Designing a minibinder against the small terminase subunit of Cyanophage PSS2

The target was the small terminase subunit of Cyanophage PSS2.

Target sequence: MTAINPGPNGYPVIEGMPKETPKAAQAFAAYIELGRERTAAKVADLFGIAGSRTRDWAVKYHWVDRAAAIDSQRMKERFSDVNEERAEQHRLAIRKFRNDQDRRAKAMGELADLMVELTTEKISAMRAAGELPSEQQIANLAKTCATLAETSANLQATALGVDELVDMVDQELGE

Starting minibinder: MTEKEKEKEQVKKLISAIGIQVKALGDKESVKEYKRRVKEFYNSPDRSATGAQEMIVDFLKRLRDHNRAKRAAQ

A model of the two together, with the target as the first chain:
Amino acid sequence: MTAINPGPNGYPVIEGMPKETPKAAQAFAAYIELGRERTAAKVADLFGIAGSRTRDWAVKYHWVDRAAAIDSQRMKERFSDVNEERAEQHRLAIRKFRNDQDRRAKAMGELADLMVELTTEKISAMRAAGELPSEQQIANLAKTCATLAETSANLQATALGVDELVDMVDQELGE
Amino acid sequence: MTEKEKEKEQVKKLISAIGIQVKALGDKESVKEYKRRVKEFYNSPDRSATGAQEMIVDFLKRLRDHNRAKRAAQ
């Protein structure tokens, strides 16, 4: 109902309010700094003046309504900062997840390549020496290939499930 | 079974399978080195699947170089 406008010196003013004197403005600043326990009487005690005088100023210069506007603005600013921080933490988590997926895929590919190289070079050396792989060596190689294939598929399936969940969260947050 | 428990089981299977191949592909020195690296991995605070894969890749690169150097010396 009461119109509150931006004022000089960063404090809001009420439409039609008399110009606040320098001494009353100093008292208002002290009134704001008292926070939740603010009263005109406490301001009077701080300045060593009559409590009736600060009560008259609070009525004349609308201290209660102006203080409420300041509190409301400070709360809005804090709430906006918290929301921006939450959004940034989410973006960081997504980036870390995707980076880990890249590392995992790279390592698995290198592992497979190295096993082929080592096995091929071993077989070539055995053939050059006139030797044949034992039945045990063949069985162990087959078992290792099966384990690598199974492990790769299981780890990749886990990654796809997490990636799908991340996409659902992104859609819900509009990012 | 939780996702972390599934991952731990897959890591154990991988380390075991590679260990069998290290016995087939390397010498006694290489087997000792692999066992040492596996022990270090399990004693580390980061026992992730990615960490295990990267440890194994690094070991296999060194095994390849070791085997090639031994063959070249003959």

Every structure and effect described here was computed rather than measured, with each outcome resting on how a predicted interface was rated.

The first round changed the binder's Thr50, early in helix 3, to Arg, and predicted affinity was lower. Threonine had rested against the target's Arg103. Arginine formed a salt bridge with the target's Asp100 but also put a positive charge beside Arg103, a repulsion that may have outweighed the gain. The starting design remained the reference, the best so far and the base for further replacements.

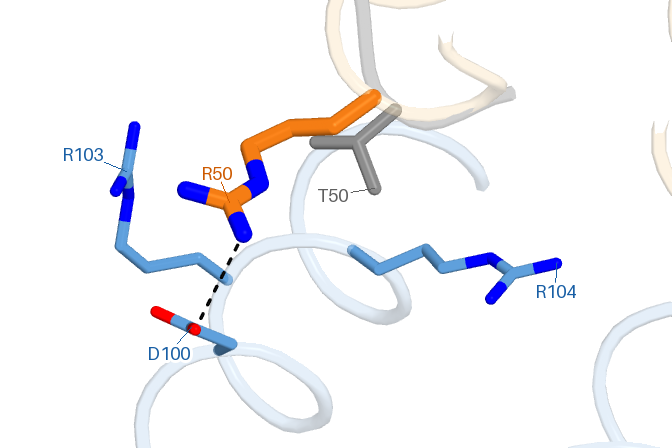
Thr50 to Arg near the target's Asp100, Arg103 and Arg104, with the old side chain gray, the new one orange and target residues blue. Dashes in these pictures mark polar contacts in a single prediction; a bond that most other predictions lack is treated as absent in the text.

Round 2 combined Gln21 to His in helix 1 with Leu60 to Asp in helix 3, and the modelled interface deteriorated sharply, leaving no reliable binding pose. Gln21 had hydrogen-bonded to the target's Thr144 and the backbone of Asn140, while Leu60 lay against the target's Leu114, Met115 and Leu118. Burying a carboxylate among such hydrophobic residues is usually costly, and histidine may not reproduce glutamine's bonds, so either could have been responsible.

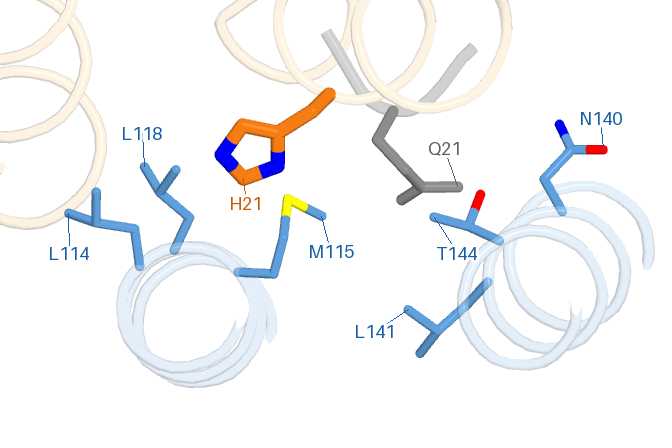
Gln21 to His, overlaid on the earlier pose, with the target's Leu114, Met115, Leu118, Asn140, Leu141 and Thr144.

With Thr50 to Leu in round 3, predicted affinity was essentially unchanged. Leucine kept the contact with the target's Arg103 and also reached Arg104. An uncharged side chain seemed acceptable beside these arginines, but the extra contact brought no clear benefit, and the reference stood.

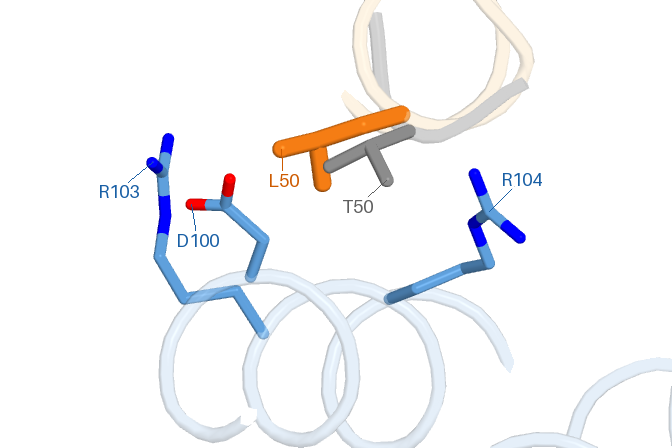
Thr50 to Leu beside the target's Asp100, Arg103 and Arg104.

Round 4 paired Glu54 to Tyr with His66 to Lys, both in helix 3, and the modelled interface held level. Tyrosine gave up a salt bridge with the target's Arg103 and settled against Ala107, perhaps trading one modest interaction for another. Position 66 had no lasting contact with the target in either form. Neither replacement was kept.

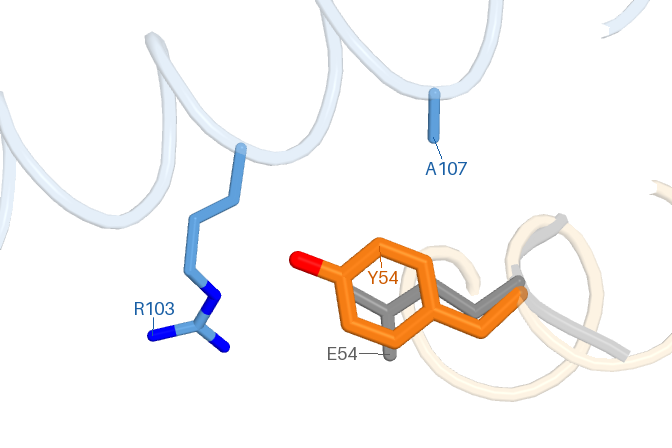
Glu54 to Tyr with the target's Arg103 and Ala107.

Glu3 to Asp, near the beginning of helix 1, made no real difference to predicted affinity in round 5. Glutamate had only grazed the target's Thr158. The shorter aspartate sat against it more firmly, while the binder's Gln53 lost touch with the target's Met108. The reference stayed as it was.

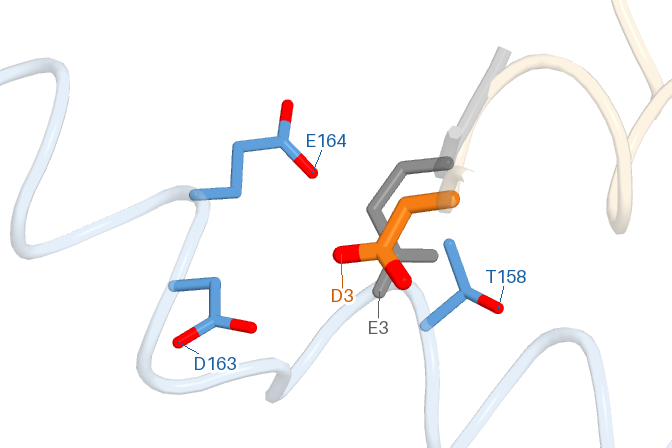
Glu3 to Asp near the target's Thr158, Asp163 and Glu164.

In round 6, Ala24 to Gly and Leu25 to Arg were together predicted to destabilize the complex severely, and no dependable pose emerged. At this end of helix 1, Ala24 had brushed the target's Lys122, and Leu25 had leaned on Leu118 and Lys122. Glycine tends to loosen helices, and arginine would bring positive charge to a hydrophobic contact beside a lysine. The two effects could not be separated.

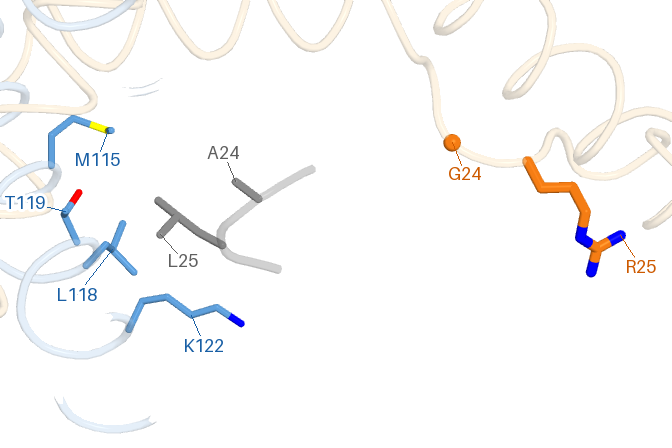
Ala24 to Gly and Leu25 to Arg, overlaid on the earlier pose, with the target's Met115, Leu118, Thr119 and Lys122.

Round 7 tried Ile56 to Leu in helix 3, with little effect on the modelled interface. Isoleucine had fitted against the target's Leu111, which leucine only skimmed. The position appeared to tolerate a differently shaped hydrophobic side chain, but Ile56 stayed.

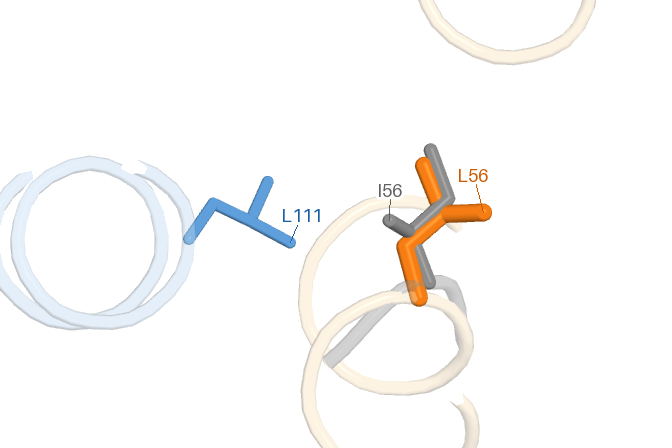
Ile56 to Leu next to the target's Leu111.

Predicted affinity fell in round 8, which joined Leu60 to Phe with Arg64 to Leu. Phenylalanine kept the hydrophobic partners of Leu60 and added the target's Leu111. Leu64 still touched the target's Leu118 but lost arginine's salt bridge with Glu117. In helix 1, the binder's Lys13 also lost its bridge to the target's Glu150. The missing charge pairs may explain the decline, though the bulkier ring could also have shifted the fit.

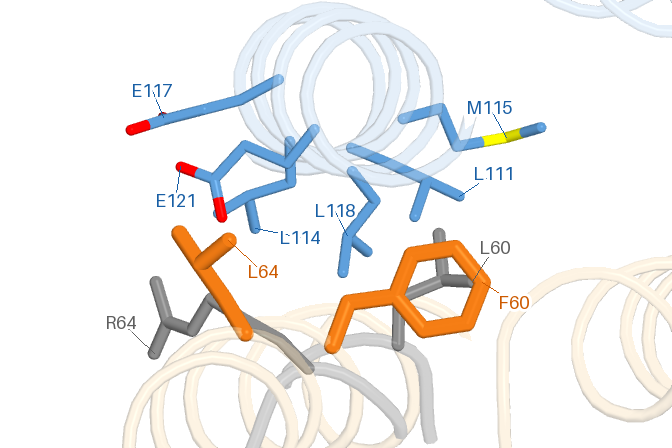
Leu60 to Phe and Arg64 to Leu with the target's Leu111, Leu114, Met115, Glu117, Leu118 and Glu121.

Round 9 changed Arg71 to Lys near the end of helix 3, and predicted affinity stayed about where it was. Arginine had formed a salt bridge with the target's Glu121, whereas lysine found no consistent partner. The bridge was probably dispensable, perhaps because the binder's Arg68 also paired with Glu121 in the reference, which was retained.

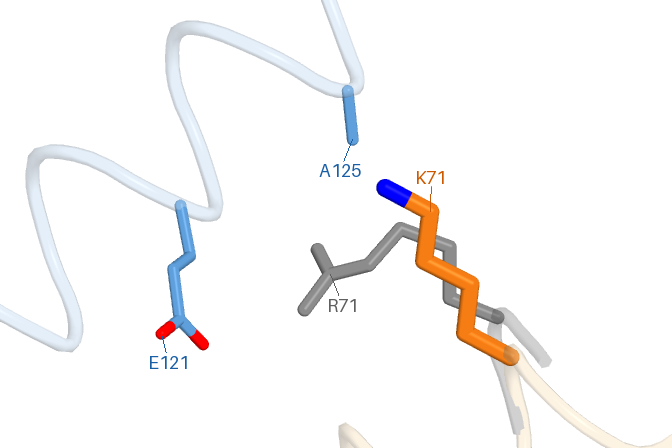
Arg71 to Lys near the target's Glu121 and Ala125.

Gln53 to Glu, in round 10, was predicted to stabilize the complex. Glutamine at this helix 3 position had touched the target's Met108. Glutamate preserved that contact and added a salt bridge with the target's Arg104. Since the two side chains are nearly the same shape, the negative charge beside an arginine was the likely source of the gain. This design became the reference.

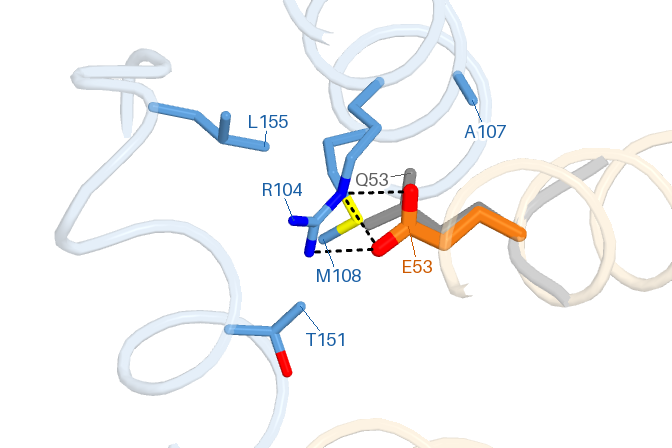
Gln53 to Glu with the target's Arg104, Ala107, Met108, Thr151 and Leu155.

Round 11 brought Ile20 to Glu together with Glu54 to Asn, and the modelled interface deteriorated. Ile20, in helix 1, had rested on the target's Asn140, and Glu54 had paired with Arg103. Neither new residue held a contact, and the binder's Ala17 came away from the target's Thr144. Round 4 had lost the same salt bridge without harm, which hints at position 20, although tyrosine had offered a substitute contact that asparagine did not.

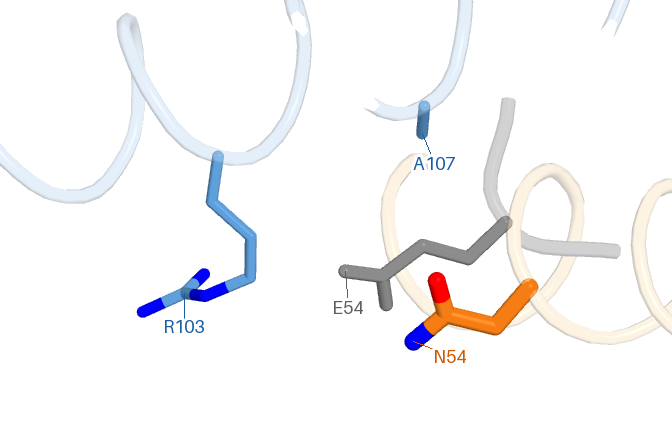
Glu54 to Asn near the target's Arg103 and Ala107.

Gln10 to Asn and Thr50 to Arg gave a lower predicted affinity in round 12. In helix 1, the shorter asparagine no longer reached the target's Thr151, and the nearby bridge from the binder's Lys13 to the target's Glu150 disappeared. Arg50 again paired with the target's Asp100 while approaching the positive Arg103. That echoed round 1, but Asn10 may have shared in the loss.

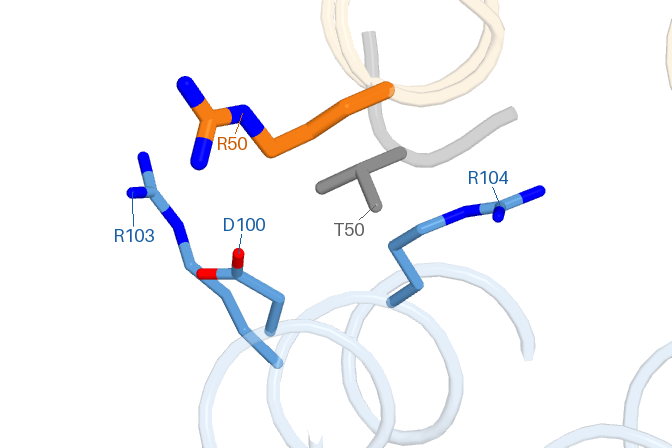
Thr50 to Arg beside the target's Asp100, Arg103 and Arg104.

In round 13, Ala24 to Pro made the modelled interface deteriorate drastically, with no trustworthy pose. Alanine had made only a glancing contact with the target's Lys122, so lost packing hardly explains this. Proline lacks the backbone hydrogen needed for helical bonding and probably distorted the end of helix 1.

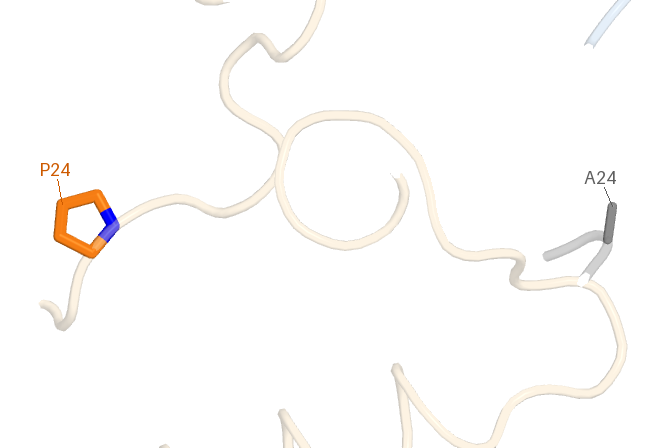
Ala24 to Pro, overlaid on the earlier pose, with no target residue close enough to be drawn.

Round 14 combined Ala49 to Met with Thr50 to Leu, and predicted affinity was higher. Methionine lay against the target's Arg104, as alanine had. Leucine kept threonine's contacts with the target's Arg103 and Arg104 and extended to Asp100. Larger nonpolar side chains may have covered the arginines' hydrocarbon stems better, but Leu50 alone had been neutral in an earlier background, and Met49 was not tested alone. Both entered the reference.

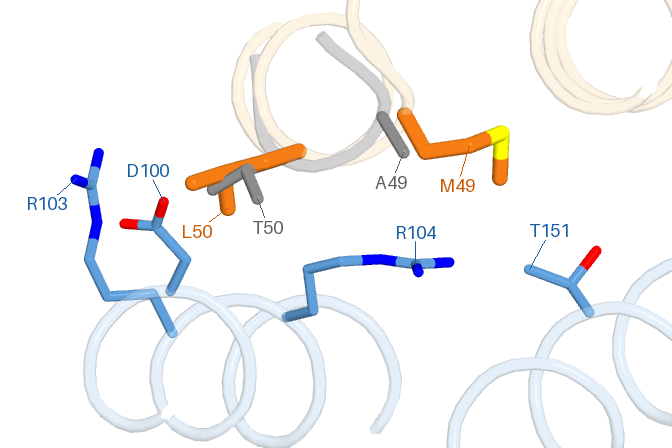
Ala49 to Met and Thr50 to Leu with the target's Asp100, Arg103, Arg104 and Thr151.

With Ala24 to Trp in round 15, the modelled interface improved. Where alanine had scarcely reached the target's Lys122, tryptophan spread across Thr119, Lys122, Ile123, Met126 and Gln137. It also hydrogen-bonded to Gln137 and made a backbone hydrogen bond with Lys122. A broad ring with a polar nitrogen seemed well suited to this partly hydrophobic surface, which alanine had left uncovered. Trp24 was carried forward in the new reference.

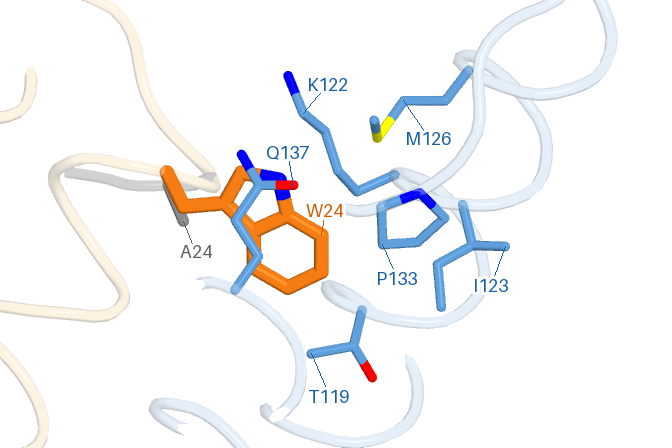
Ala24 to Trp among the target's Thr119, Lys122, Ile123, Met126, Pro133 and Gln137.

Round 16 made two replacements, Ala17 to Pro and Arg64 to Asn, and predicted affinity dropped steeply, with the binder's placement left uncertain. Ala17 had sat against the target's Thr144 and Thr147, with a backbone hydrogen bond to Thr144. Arg64 had lain along the target's Leu114 and Leu118 while pairing with Glu117. Proline could have kinked helix 1, and asparagine lacks arginine's reach and charge, so the cause remained ambiguous.

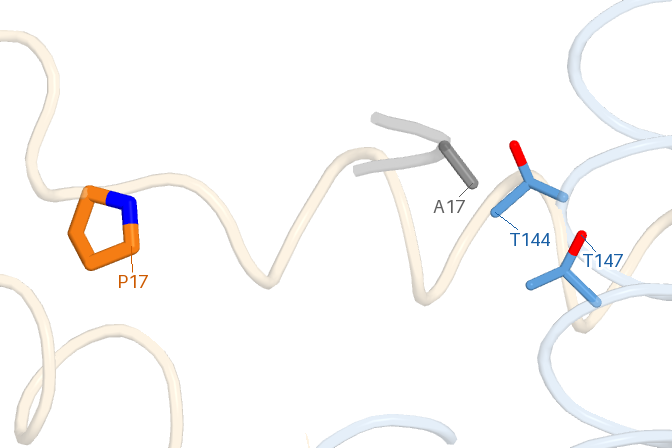
Ala17 to Pro, overlaid on the earlier pose, with the target's Thr144 and Thr147.

Trp24 to Ile, in round 17, was predicted to destabilize the complex greatly. Isoleucine made only faint contact with the target's Lys122, losing the wider packing and hydrogen bonds of tryptophan. Hydrophobic character alone was apparently insufficient, and the ring's reach and shape seemed to matter. The reference kept Trp24.

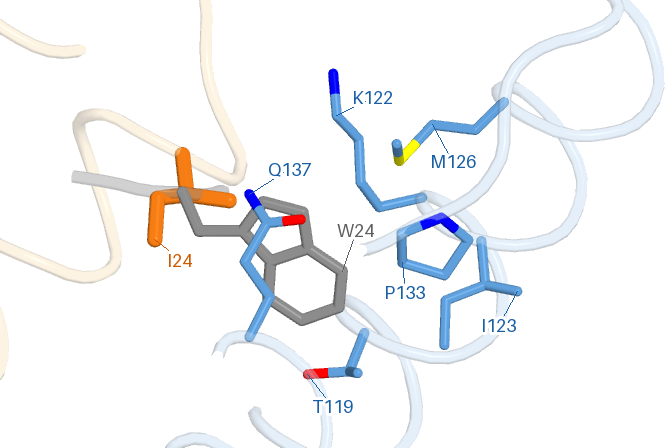
Trp24 to Ile with the target's Thr119, Lys122, Ile123, Met126, Pro133 and Gln137.

Round 18 tried Met49 to Ala and Leu50 to Ala, and predicted affinity was about the same. Ala49 still touched the target's Arg104, and Ala50 touched Arg103 and Arg104 but not Asp100. Meanwhile, the binder's Glu7 gained a salt bridge with Arg104, and its Gln10 a hydrogen bond to the target's Thr151. These may have compensated, or the larger side chains may have mattered less with Trp24 present. The reference was unchanged.

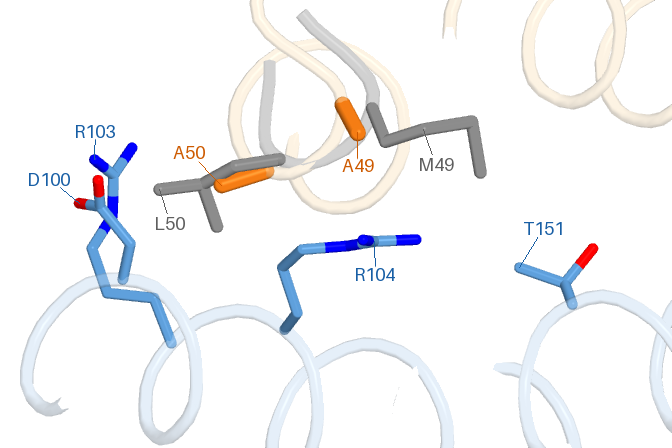
Met49 to Ala and Leu50 to Ala near the target's Asp100, Arg103, Arg104 and Thr151.

The best design overall came from round 15 and carried Ala24 to Trp, Ala49 to Met, Thr50 to Leu and Gln53 to Glu. Its predicted affinity was far higher than that of the starting design, and its interface was modelled with confidence.

Final minibinder: MTEKEKEKEQVKKLISAIGIQVKWLGDKESVKEYKRRVKEFYNSPDRSMLGAEEMIVDFLKRLRDHNRAKRAAQ

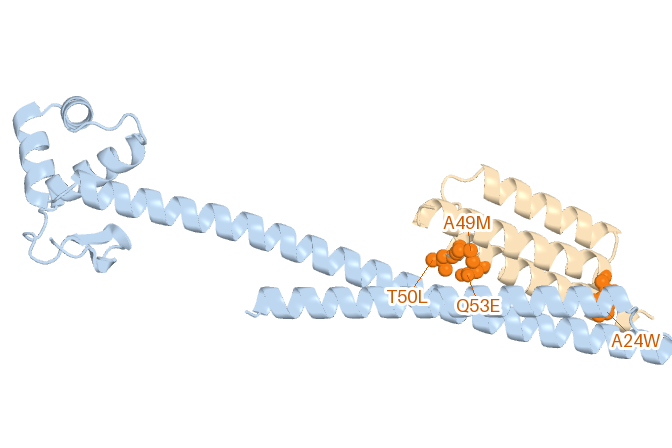
The final complex, with the target pale blue, the binder pale orange and the side chains that differ from the start as orange spheres.

For this target, the predictions favored helices 1 and 3 of the binder presenting a hydrophobic center with matched charges around it. Leu25, Ile56, Val57, Leu60 and Leu63 covered the target's strip of Leu111, Leu114, Met115 and Leu118. The clearest individual preferences were tryptophan at position 24, reaching the target's Ile123, Met126 and Gln137, and glutamate at 53, facing Arg104. Positions 49 and 50 accepted uncharged side chains, large or small.

The favored design also kept a small Ala17 against the target's Thr144 and Thr147, a nonpolar Ile20 on Asn140, and a hydrogen-bonding Gln21 at Thr144. Its positive Lys13, Lys61, Arg64 and Arg68 met the target's Glu150, Glu110, Glu117 and Glu121. These roles were less certain, since the residues were changed only in pairs or not at all.

The predictions argued against arginine at binder position 50 and against proline or isoleucine at 24. With the caution due to paired replacements, they also disfavored proline at 17, glycine at 24, charged residues at 20, 25 or 60, and giving up the long, positive side chain at 64.